Antibody Fv mutations against a DUF7674 family protein

The target, a DUF7674 family protein from Chitinophagaceae (possibly one domain of it): MLNQYEVPALIADEFPEIREPLAKLSNNGNITKVVEVFARYTEENVHDHNLHIVEKCMKLADRIYVKGNEIVKNAIENVFIFSFSTMRHLCNRVEWRIIQARIPVTLYSTYIKQVNHSED

The starting antibody Fv: VH: EVQLVESGGGLVRPGRSLRLSCTVSGFKRSMPIISWVRQAPGKGLEWISFINSKKYGGTKEYAASVKGRFTISRDDSKNIAYLQMNSLKTEDTAVYYCTRNKTGPGLPDIPIGMDVWGQGTTVTVSS VL: DIQMTQSPSSLSASVGDRVTITCRTSQDNDDLLAWYQQKPGKAPKLLIFDDTILKTGVPSRFSGSGSGTVFTLTISSLQPEDFAAYYCQQNDPTTLTFGQGTRLEIK

Predicted starting complex, target first:
Amino acid sequence: MLNQYEVPALIADEFPEIREPLAKLSNNGNITKVVEVFARYTEENVHDHNLHIVEKCMKLADRIYVKGNEIVKNAIENVFIFSFSTMRHLCNRVEWRIIQARIPVTLYSTYIKQVNHSED
Amino acid sequence: EVQLVESGGGLVRPGRSLRLSCTVSGFKRSMPIISWVRQAPGKGLEWISFINSKKYGGTKEYAASVKGRFTISRDDSKNIAYLQMNSLKTEDTAVYYCTRNKTGPGLPDIPIGMDVWGQGTTVTVSS
Amino acid sequence: DIQMTQSPSSLSASVGDRVTITCRTSQDNDDLLAWYQQKPGKAPKLLIFDDTILKTGVPSRFSGSGSGTVFTLTISSLQPEDFAAYYCQQNDPTTLTFGQGTRLEIK
């Protein structure tokens, strides 16, 4: 299983432009803040219409979610997947349909459960 | 889980006032976004008003058909939302529902659907 | 204000039929659409929100689609319990307008 200390390097290797903020976090195991940096980067790319980058973000988030331990899975759920509602509002309906088609089923099914129970 | 119960409906003459209450229970953190929706006999649904959660400013919106006559308010200490209906007209005759508006994760002030409904309270405005 | 127009106003169909109800908005303002079912003497029930997302417990025979100003609710194989009134609703942060409704009746 992938642990919270391995995740920053995985993200930084795929997305070098956020390597510096991730490096500041890498030694203390604060997976919530690591995934926040990743989610904000993904949101920026949704806003900027960088669909290739967004797809790469979704694929990496899915890999981290599927292979991660409980702490890592919870961070992806509570930070990255949680931000899908924000991503929807950073683009128009047409753009969202394109992005939605690129979200792996495991992440999107989790989002569906979240939004159905968001008032709980 | 979340439950809404309307009260205060009744028979009133045109030009009079009536106050409806919506008692909210079963929520976990704070009293949610509340809407009022009415349905005249044999007619469709008409949204009337909503009030946002107090945490996000408690902003109020009204349908044009009631603006200036109806006032929505909330008392979060009692878990009650109110609809003050002034200058009632016969066309205000309807079943009045209160509803909870669902929101998305991370955007708790944006309504996306009315997922909990009360049973309704009947208002009849007649000479 | 946004006007919401449903078609047809009334529809007769048989159990097992595929049924489509259309909602047209007067403006393309990118607001999220919801669909409701209402049976006589009962409060409405949320079926679909965010254009396409099924509320928990709603059967998969229901689906929502559409974009721009035209949106549809589809029932892929009509069941006896589906004979009801159906309403669309847009969720603009300032107004929550309903369509006029569609009555789905048994043929």

The site includes a helical stretch carrying Phe82, Ser85, Thr86, Arg88 and His89, the positively charged Arg93 and Arg97, and a helix bearing Ile112, Val115 and Asn116 that leads into the tail of Ser118, Glu119 and Asp120. Binder residues are marked HC (heavy chain) or LC (light chain), and unmarked residues are the target's. Numbering runs sequentially along each chain. All structures and binding effects here are computed predictions, not measurements. Each trial mutates the parent sequence, the best design so far, and is compared with it.

Trial 1. Problem: HC Gly106 grazes Phe82 and Thr86, the LC Asp31 backbone hydrogen-bonds to Arg93, and LC Leu32 rests against Arg88 and His89. What would you expect from HC G106N + LC D31Y + LC L32G? Solution: Expect stronger binding, probably, and this becomes the parent sequence. HC Asn106 lies against Phe82 and hydrogen-bonds to Thr86 and, through its backbone, Ser85. LC Tyr31 keeps the backbone bond, while new salt bridges join LC Asp28 to Arg93 and LC Asp50 to Arg88. Removing the leucine may free Arg88 for that pairing, though no mutation is tested separately.

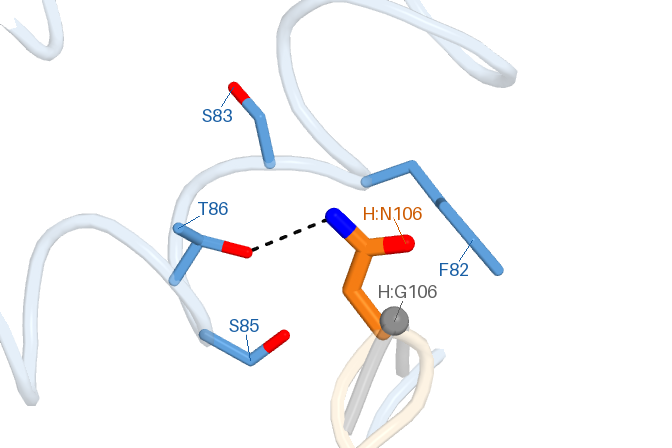
HC G106N beside Phe82, Ser85 and Thr86, with the old side chain gray, the new one orange and target residues blue. Dashes in these pictures mark polar contacts in a single prediction; a bond that most other predictions lack is treated as absent in the text.

Trial 2. Problem: HC Arg100 leans on Glu119, LC Asp50 forms a salt bridge with Arg88, and the LC Leu54 backbone bonds to Asn116. What happens to affinity with HC R100G + LC D50E + LC L54P? Solution: Predicted affinity falls, so the parent sequence stays. Both LC replacements keep those contacts, but HC Gly100 loses Glu119, and hydrogen bonds to Ser85 and Arg93 disappear elsewhere. Removing a positive charge beside the acidic tail may contribute.

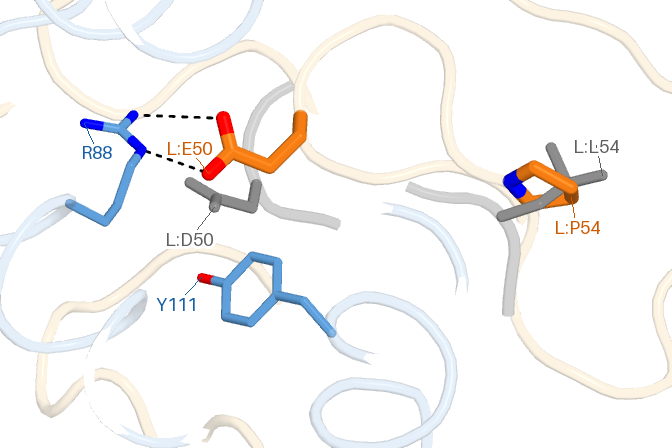
LC D50E + LC L54P with target Arg88 and Tyr111.

Trial 3. Problem: HC Ser30 has no lasting target contact, LC Ile53 sits against Ile112 and Val115, and the LC Leu54 backbone bonds to Asn116. Is HC S30R + LC I53A + LC L54A an improvement or a regression? Solution: A predicted regression, and it is dropped. HC Arg30 finds no partner, LC Ala54 keeps the backbone bond, and LC Ala53 only brushes Ile112. Alanine is probably too small to cover this hydrophobic patch.

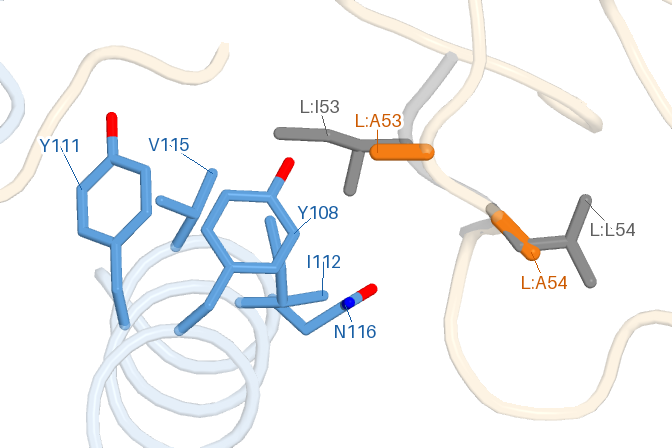
LC I53A + LC L54A with target Ile112, Val115 and Asn116.

Trial 4. Problem: The HC Thr103 backbone bonds to Ser118, HC Pro105 nestles among Phe82, Gln114, Val115 and Ser118, and LC Asp30 contacts Arg88, Asn92 and Arg93. Is HC T103N + HC P105A + LC D30G likely to gain or lose affinity? Solution: Likely to lose it, so the parent sequence stands. HC Asn103 adds a hydrogen bond to Glu119, but HC Ala105 retains only Phe82, and LC Gly30 only a backbone bond to Arg88. The lost packing plausibly outweighs the added bond.

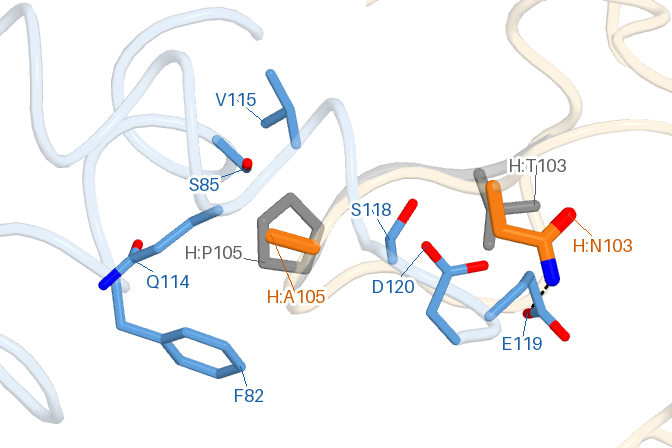
HC T103N + HC P105A with target Phe82, Val115, Ser118 and Glu119.

Trial 5. Problem: The LC Asn29 backbone bonds to Arg93, LC Asp30 contacts Arg88, Asn92 and Arg93, and LC Asp50 pairs with Arg88. What would you expect from LC N29V + LC D30N + LC D50S? Solution: Expect much weaker binding, and the mutations are discarded. The variant cannot be placed reliably on the target, so its contacts are unknown. Removing two negative charges facing an arginine-rich surface is a likely cause.

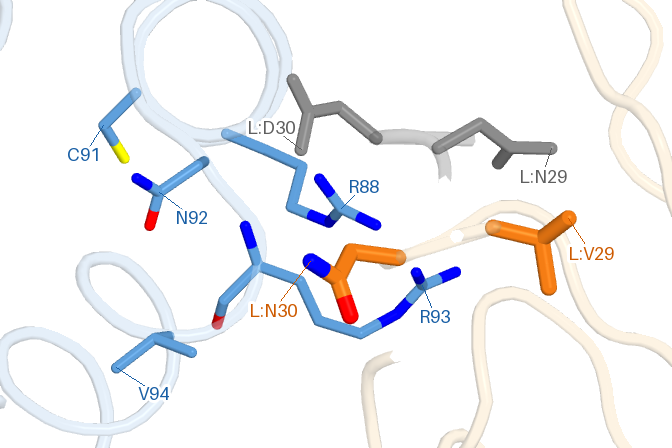
LC N29V + LC D30N, overlaid on the parent's pose, with target Arg88, Asn92 and Arg93.

Trial 6. Problem: HC Asn106 contacts Phe82, Ser85 and Thr86, HC Leu107 lies across Ser85, Thr86 and His89, and LC Asp51 forms a salt bridge with Arg93. What happens to affinity with HC N106S + HC L107F + LC D51N? Solution: Predicted affinity falls sharply, leaving the parent sequence in place. No dependable binding arrangement emerges. Asparagine cannot supply the aspartate's charge, and phenylalanine may crowd the helix, but these effects cannot be separated.

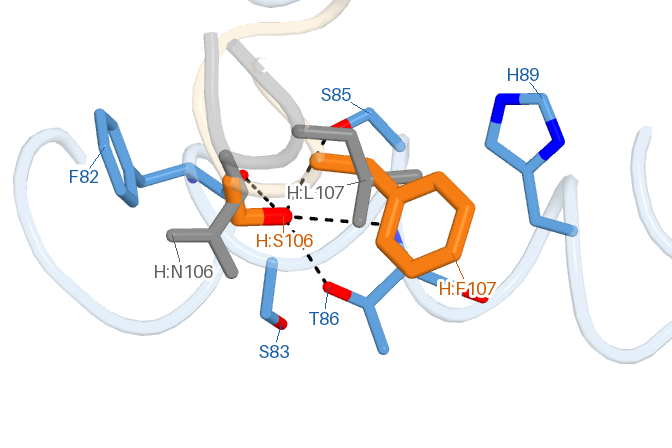
HC N106S + HC L107F with target Phe82, Ser85, Thr86 and His89.

Trial 7. Problem: HC Leu107 covers Ser85, Thr86 and His89. Is HC L107H an improvement or a regression? Solution: Neither; predicted binding is on par, and the parent sequence stays. HC His107 still meets Ser85 and His89 but no longer Thr86, and LC Ile53 slips off Val115. This fairly polar patch seems to accept histidine about as readily as leucine.

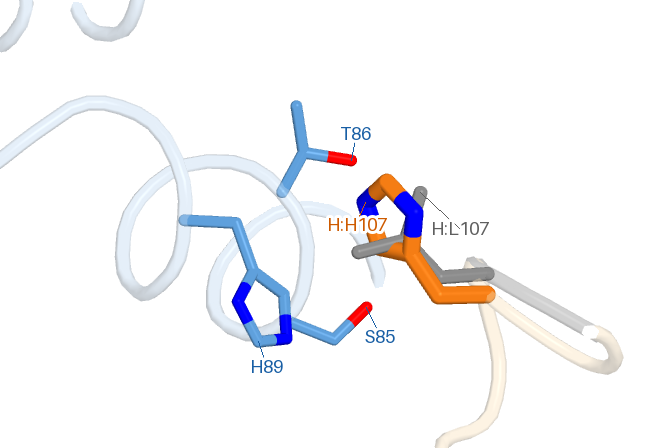
HC L107H with target Ser85, Thr86 and His89.

Trial 8. Problem: HC Asn106 meets Phe82, Ser85 and Thr86, while LC Asp50 and LC Asp51 pair with Arg88 and Arg93, respectively. Is HC N106Y + LC D50Y + LC D51Q likely to gain or lose affinity? Solution: It is predicted to lose a great deal and is set aside. The modelled complex is too uncertain to show contacts. Neither LC replacement can form a salt bridge, and the two tyrosines may add more bulk than fits.

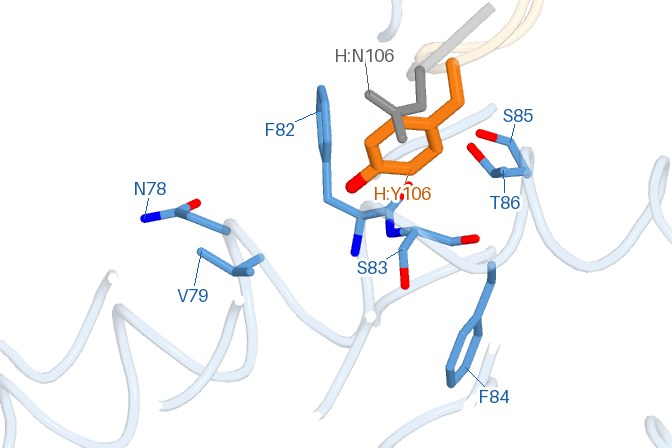
HC N106Y, overlaid on the parent's pose, with target Phe82, Ser85 and Thr86.

Trial 9. Problem: HC Ser53 has no stable target contact, HC Gly104 skims Val115 and Ser118, and HC Leu107 covers Ser85, Thr86 and His89. What would you expect from HC S53K + HC G104L + HC L107H? Solution: Expect stronger binding, probably, and all three join the parent sequence. HC Lys53 forms a salt bridge with Glu119, HC Leu104 meets Ser85, and HC His107 rests on Ser85 and Thr86. HC Arg100 also pairs with Asp120. Since the histidine alone changes little, the gain probably involves the added charge near the acidic tail, the new leucine's packing, or both.

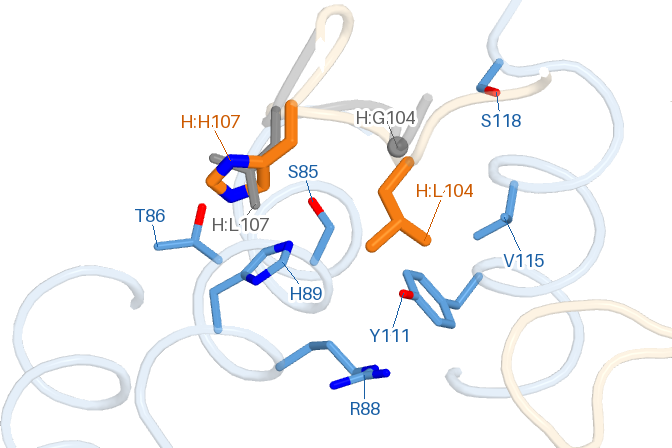
HC G104L + HC L107H with target Ser85, Thr86, Arg88 and His89.

Trial 10. Problem: LC Thr95, in CDR-L3, makes no consistent contact with the target. What happens to affinity with LC T95S? Solution: Predicted affinity holds steady, and the mutation is not kept. LC Ser95 has no target partner either, so the missing methyl group probably matters little.

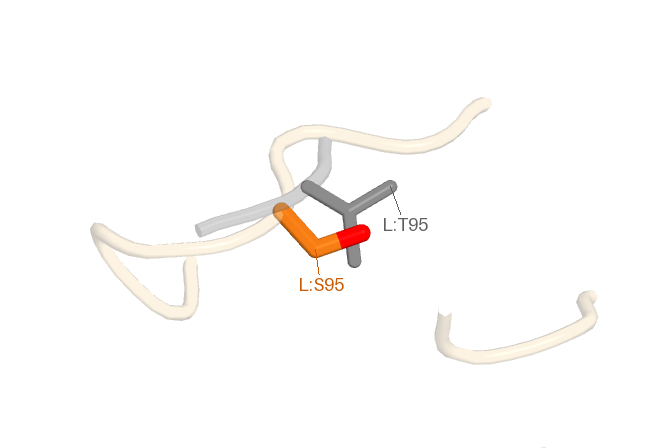
LC T95S, with no target residue near enough to draw.

Trial 11. Problem: HC Lys28 only just reaches Asp120. Is HC K28R an improvement or a regression? Solution: Neither; computed binding is about the same, so lysine stays. HC Arg28 settles more fully against Asp120, but both side chains are long and positive, which may make them interchangeable here.

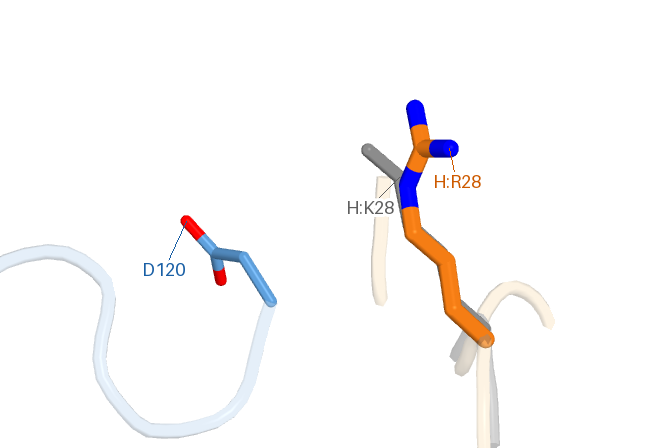
HC K28R with target Asp120.

Trial 12. Problem: The LC Tyr31 backbone bonds to Arg93, LC Asp50 pairs with Arg88, and LC Thr56 hydrogen-bonds to Asn116 through both backbone and side chain. Is LC Y31S + LC D50P + LC T56Y likely to gain or lose affinity? Solution: A large loss is predicted, and the parent sequence stands. No trustworthy placement is found. Proline removes the charge facing Arg88 and may distort CDR-L2, while tyrosine may be too long to reproduce threonine's side-chain bond.

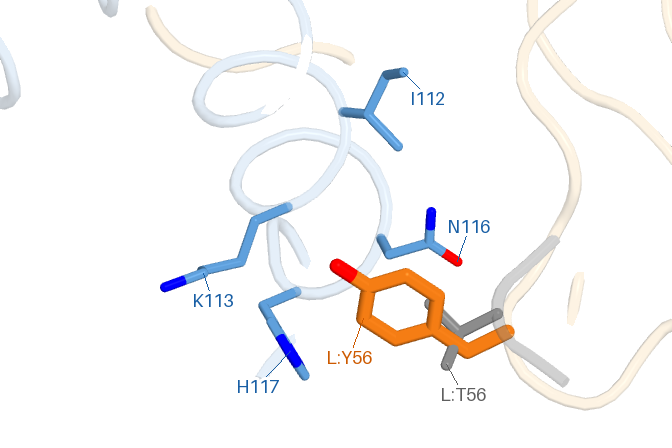
LC T56Y with target Ile112, Lys113, Asn116 and His117.

Trial 13. Problem: HC Lys102 bonds to the backbone of Val115 and Asn116, the LC Leu54 backbone bonds to Asn116, and LC Lys55 grazes Asn116. What would you expect from HC K102W + LC L54T + LC K55S? Solution: Expect far weaker binding, and the variant is dropped. The LC replacements keep their contacts. HC Trp102 still bonds to Val115 and lies against Asn116 but loses the hydrogen bond there, and HC Thr103 lets go of Glu119. Lysine's flexible, charged tip may suit the carbonyls at this helix end better than a bulky ring does.

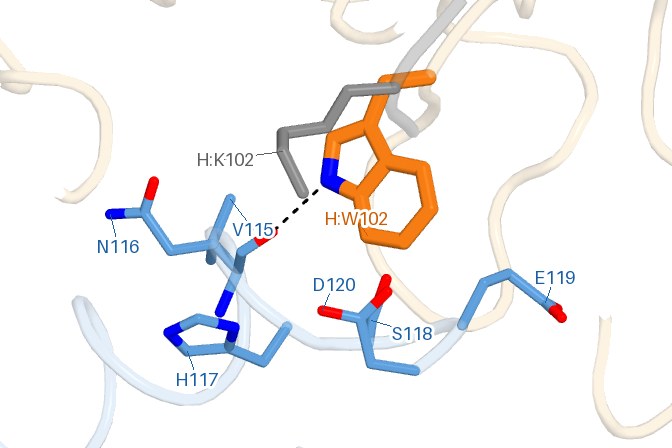
HC K102W with target Val115, Asn116, Ser118 and Glu119.

Trial 14. Problem: HC Lys102 bonds to the backbone of Val115 and Asn116, LC Asp51 pairs with Arg93 and Arg97, and LC Lys55 brushes Asn116. What happens to affinity with HC K102V + LC D51M + LC K55L? Solution: Predicted affinity falls steeply, so nothing is carried forward. The binder's position is too uncertain to assign contacts. Valine's side chain cannot hydrogen-bond and methionine has no charge, so two polar anchors are probably lost together.

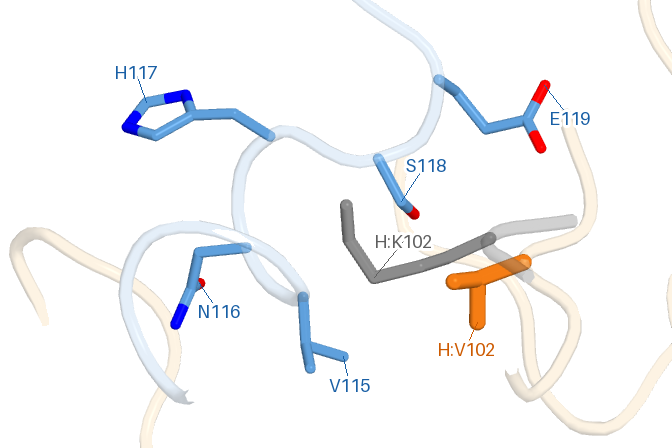
HC K102V, overlaid on the parent's pose, with target Val115, Asn116 and Ser118.

Trial 15. Problem: HC Ile110, in CDR-H3, makes only glancing contact with His89. Is HC I110A an improvement or a regression? Solution: A predicted improvement, and it enters the parent sequence. HC Ala110 also just skims His89, but neighbouring HC Asp109 now hydrogen-bonds to that histidine. The smaller side chain may let the loop resettle favorably, even though some contacts lapse, including the bond from HC Asn106 to Thr86.

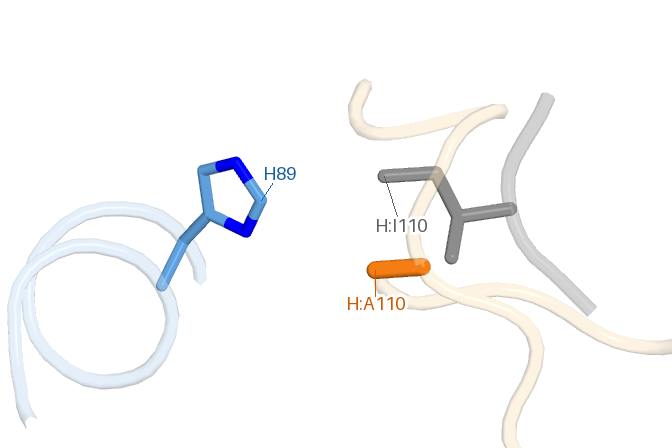
HC I110A with target His89.

Trial 16. Problem: HC Lys28 rests on Asp120, HC Thr103 hydrogen-bonds to Ser118 and Glu119, and HC Asn106 lies against Phe82. Is HC K28Q + HC T103P + HC N106S likely to gain or lose affinity? Solution: A loss is predicted, so the parent sequence stays. HC Ser106 adds hydrogen bonds to Phe82 and Thr86, but HC Gln28 hardly reaches Asp120, HC Pro103 touches Glu119 without bonding, and HC Arg100 no longer leans on Glu119. A looser hold on the acidic tail may explain the result.

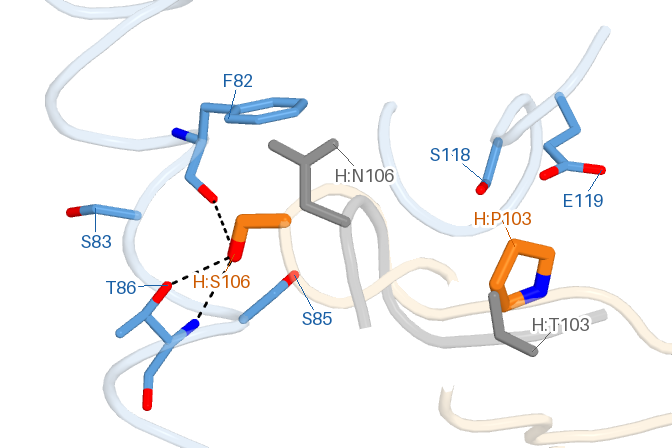
HC T103P + HC N106S with target Phe82, Thr86, Ser118 and Glu119.

Trial 17. Problem: LC Thr95 still has no regular target partner. What would you expect from LC T95S in the current parent sequence? Solution: Expect roughly unchanged binding, and threonine stays. LC Ser95 also stays out of the interface, which probably explains the result. LC Asp51 loses its packing against Arg97 at no evident cost.

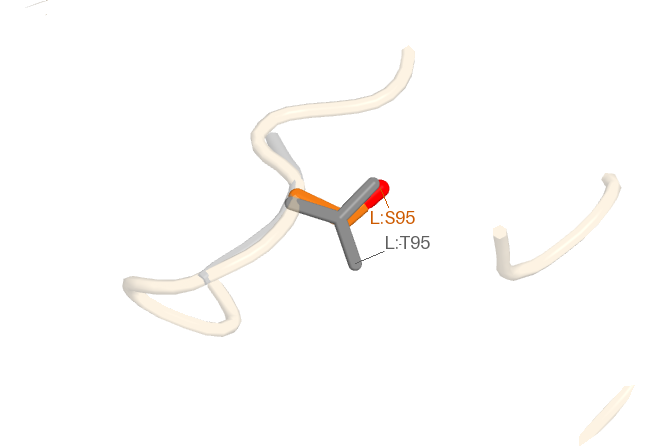
LC T95S, with no target residue within drawing range.

The best design overall comes from trial 15 and is predicted to bind far better than the start, with a confidently modelled interface. It carries HC S53K + G104L + G106N + L107H + I110A and LC D31Y + L32G.

Its sequence: VH: EVQLVESGGGLVRPGRSLRLSCTVSGFKRSMPIISWVRQAPGKGLEWISFINKKKYGGTKEYAASVKGRFTISRDDSKNIAYLQMNSLKTEDTAVYYCTRNKTLPNHPDAPIGMDVWGQGTTVTVSS VL: DIQMTQSPSSLSASVGDRVTITCRTSQDNDYGLAWYQQKPGKAPKLLIFDDTILKTGVPSRFSGSGSGTVFTLTISSLQPEDFAAYYCQQNDPTTLTFGQGTRLEIK

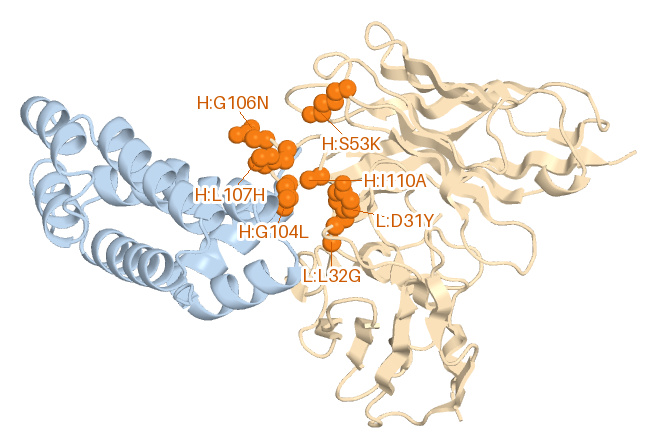
The whole final complex, with the target pale blue, the binder pale orange and side chains that differ from the start as orange spheres.

The predictions favor a binder that matches both charged regions of the site. Arg88, Arg93 and Arg97 call for acidic side chains at LC 50 and LC 51. Every variant that removes either charge fares far worse, although each also carries other mutations. Glu119 and Asp120 call for positive partners, supplied by HC Lys53, HC Arg100 and lysine or arginine at HC 28, along with a hydrogen-bonding side chain such as HC Thr103.

Between these regions, the predictions favor HC Lys102 and LC Thr56 bonding around Asn116, HC Pro105 fitting against Phe82 and Val115, and hydrophobic LC Ile53 covering Ile112. HC Leu104, HC Asn106 and LC Gly32 belong to favorable combinations, HC 107 accepts leucine or histidine, and the small alanine at HC 110 is the only gain traced to a single mutation. The changes to avoid, on the evidence of combined mutations, are neutralizing the charged anchors, putting a hydrophobic residue at HC 102, and trimming HC Pro105 or LC Ile53 to alanine.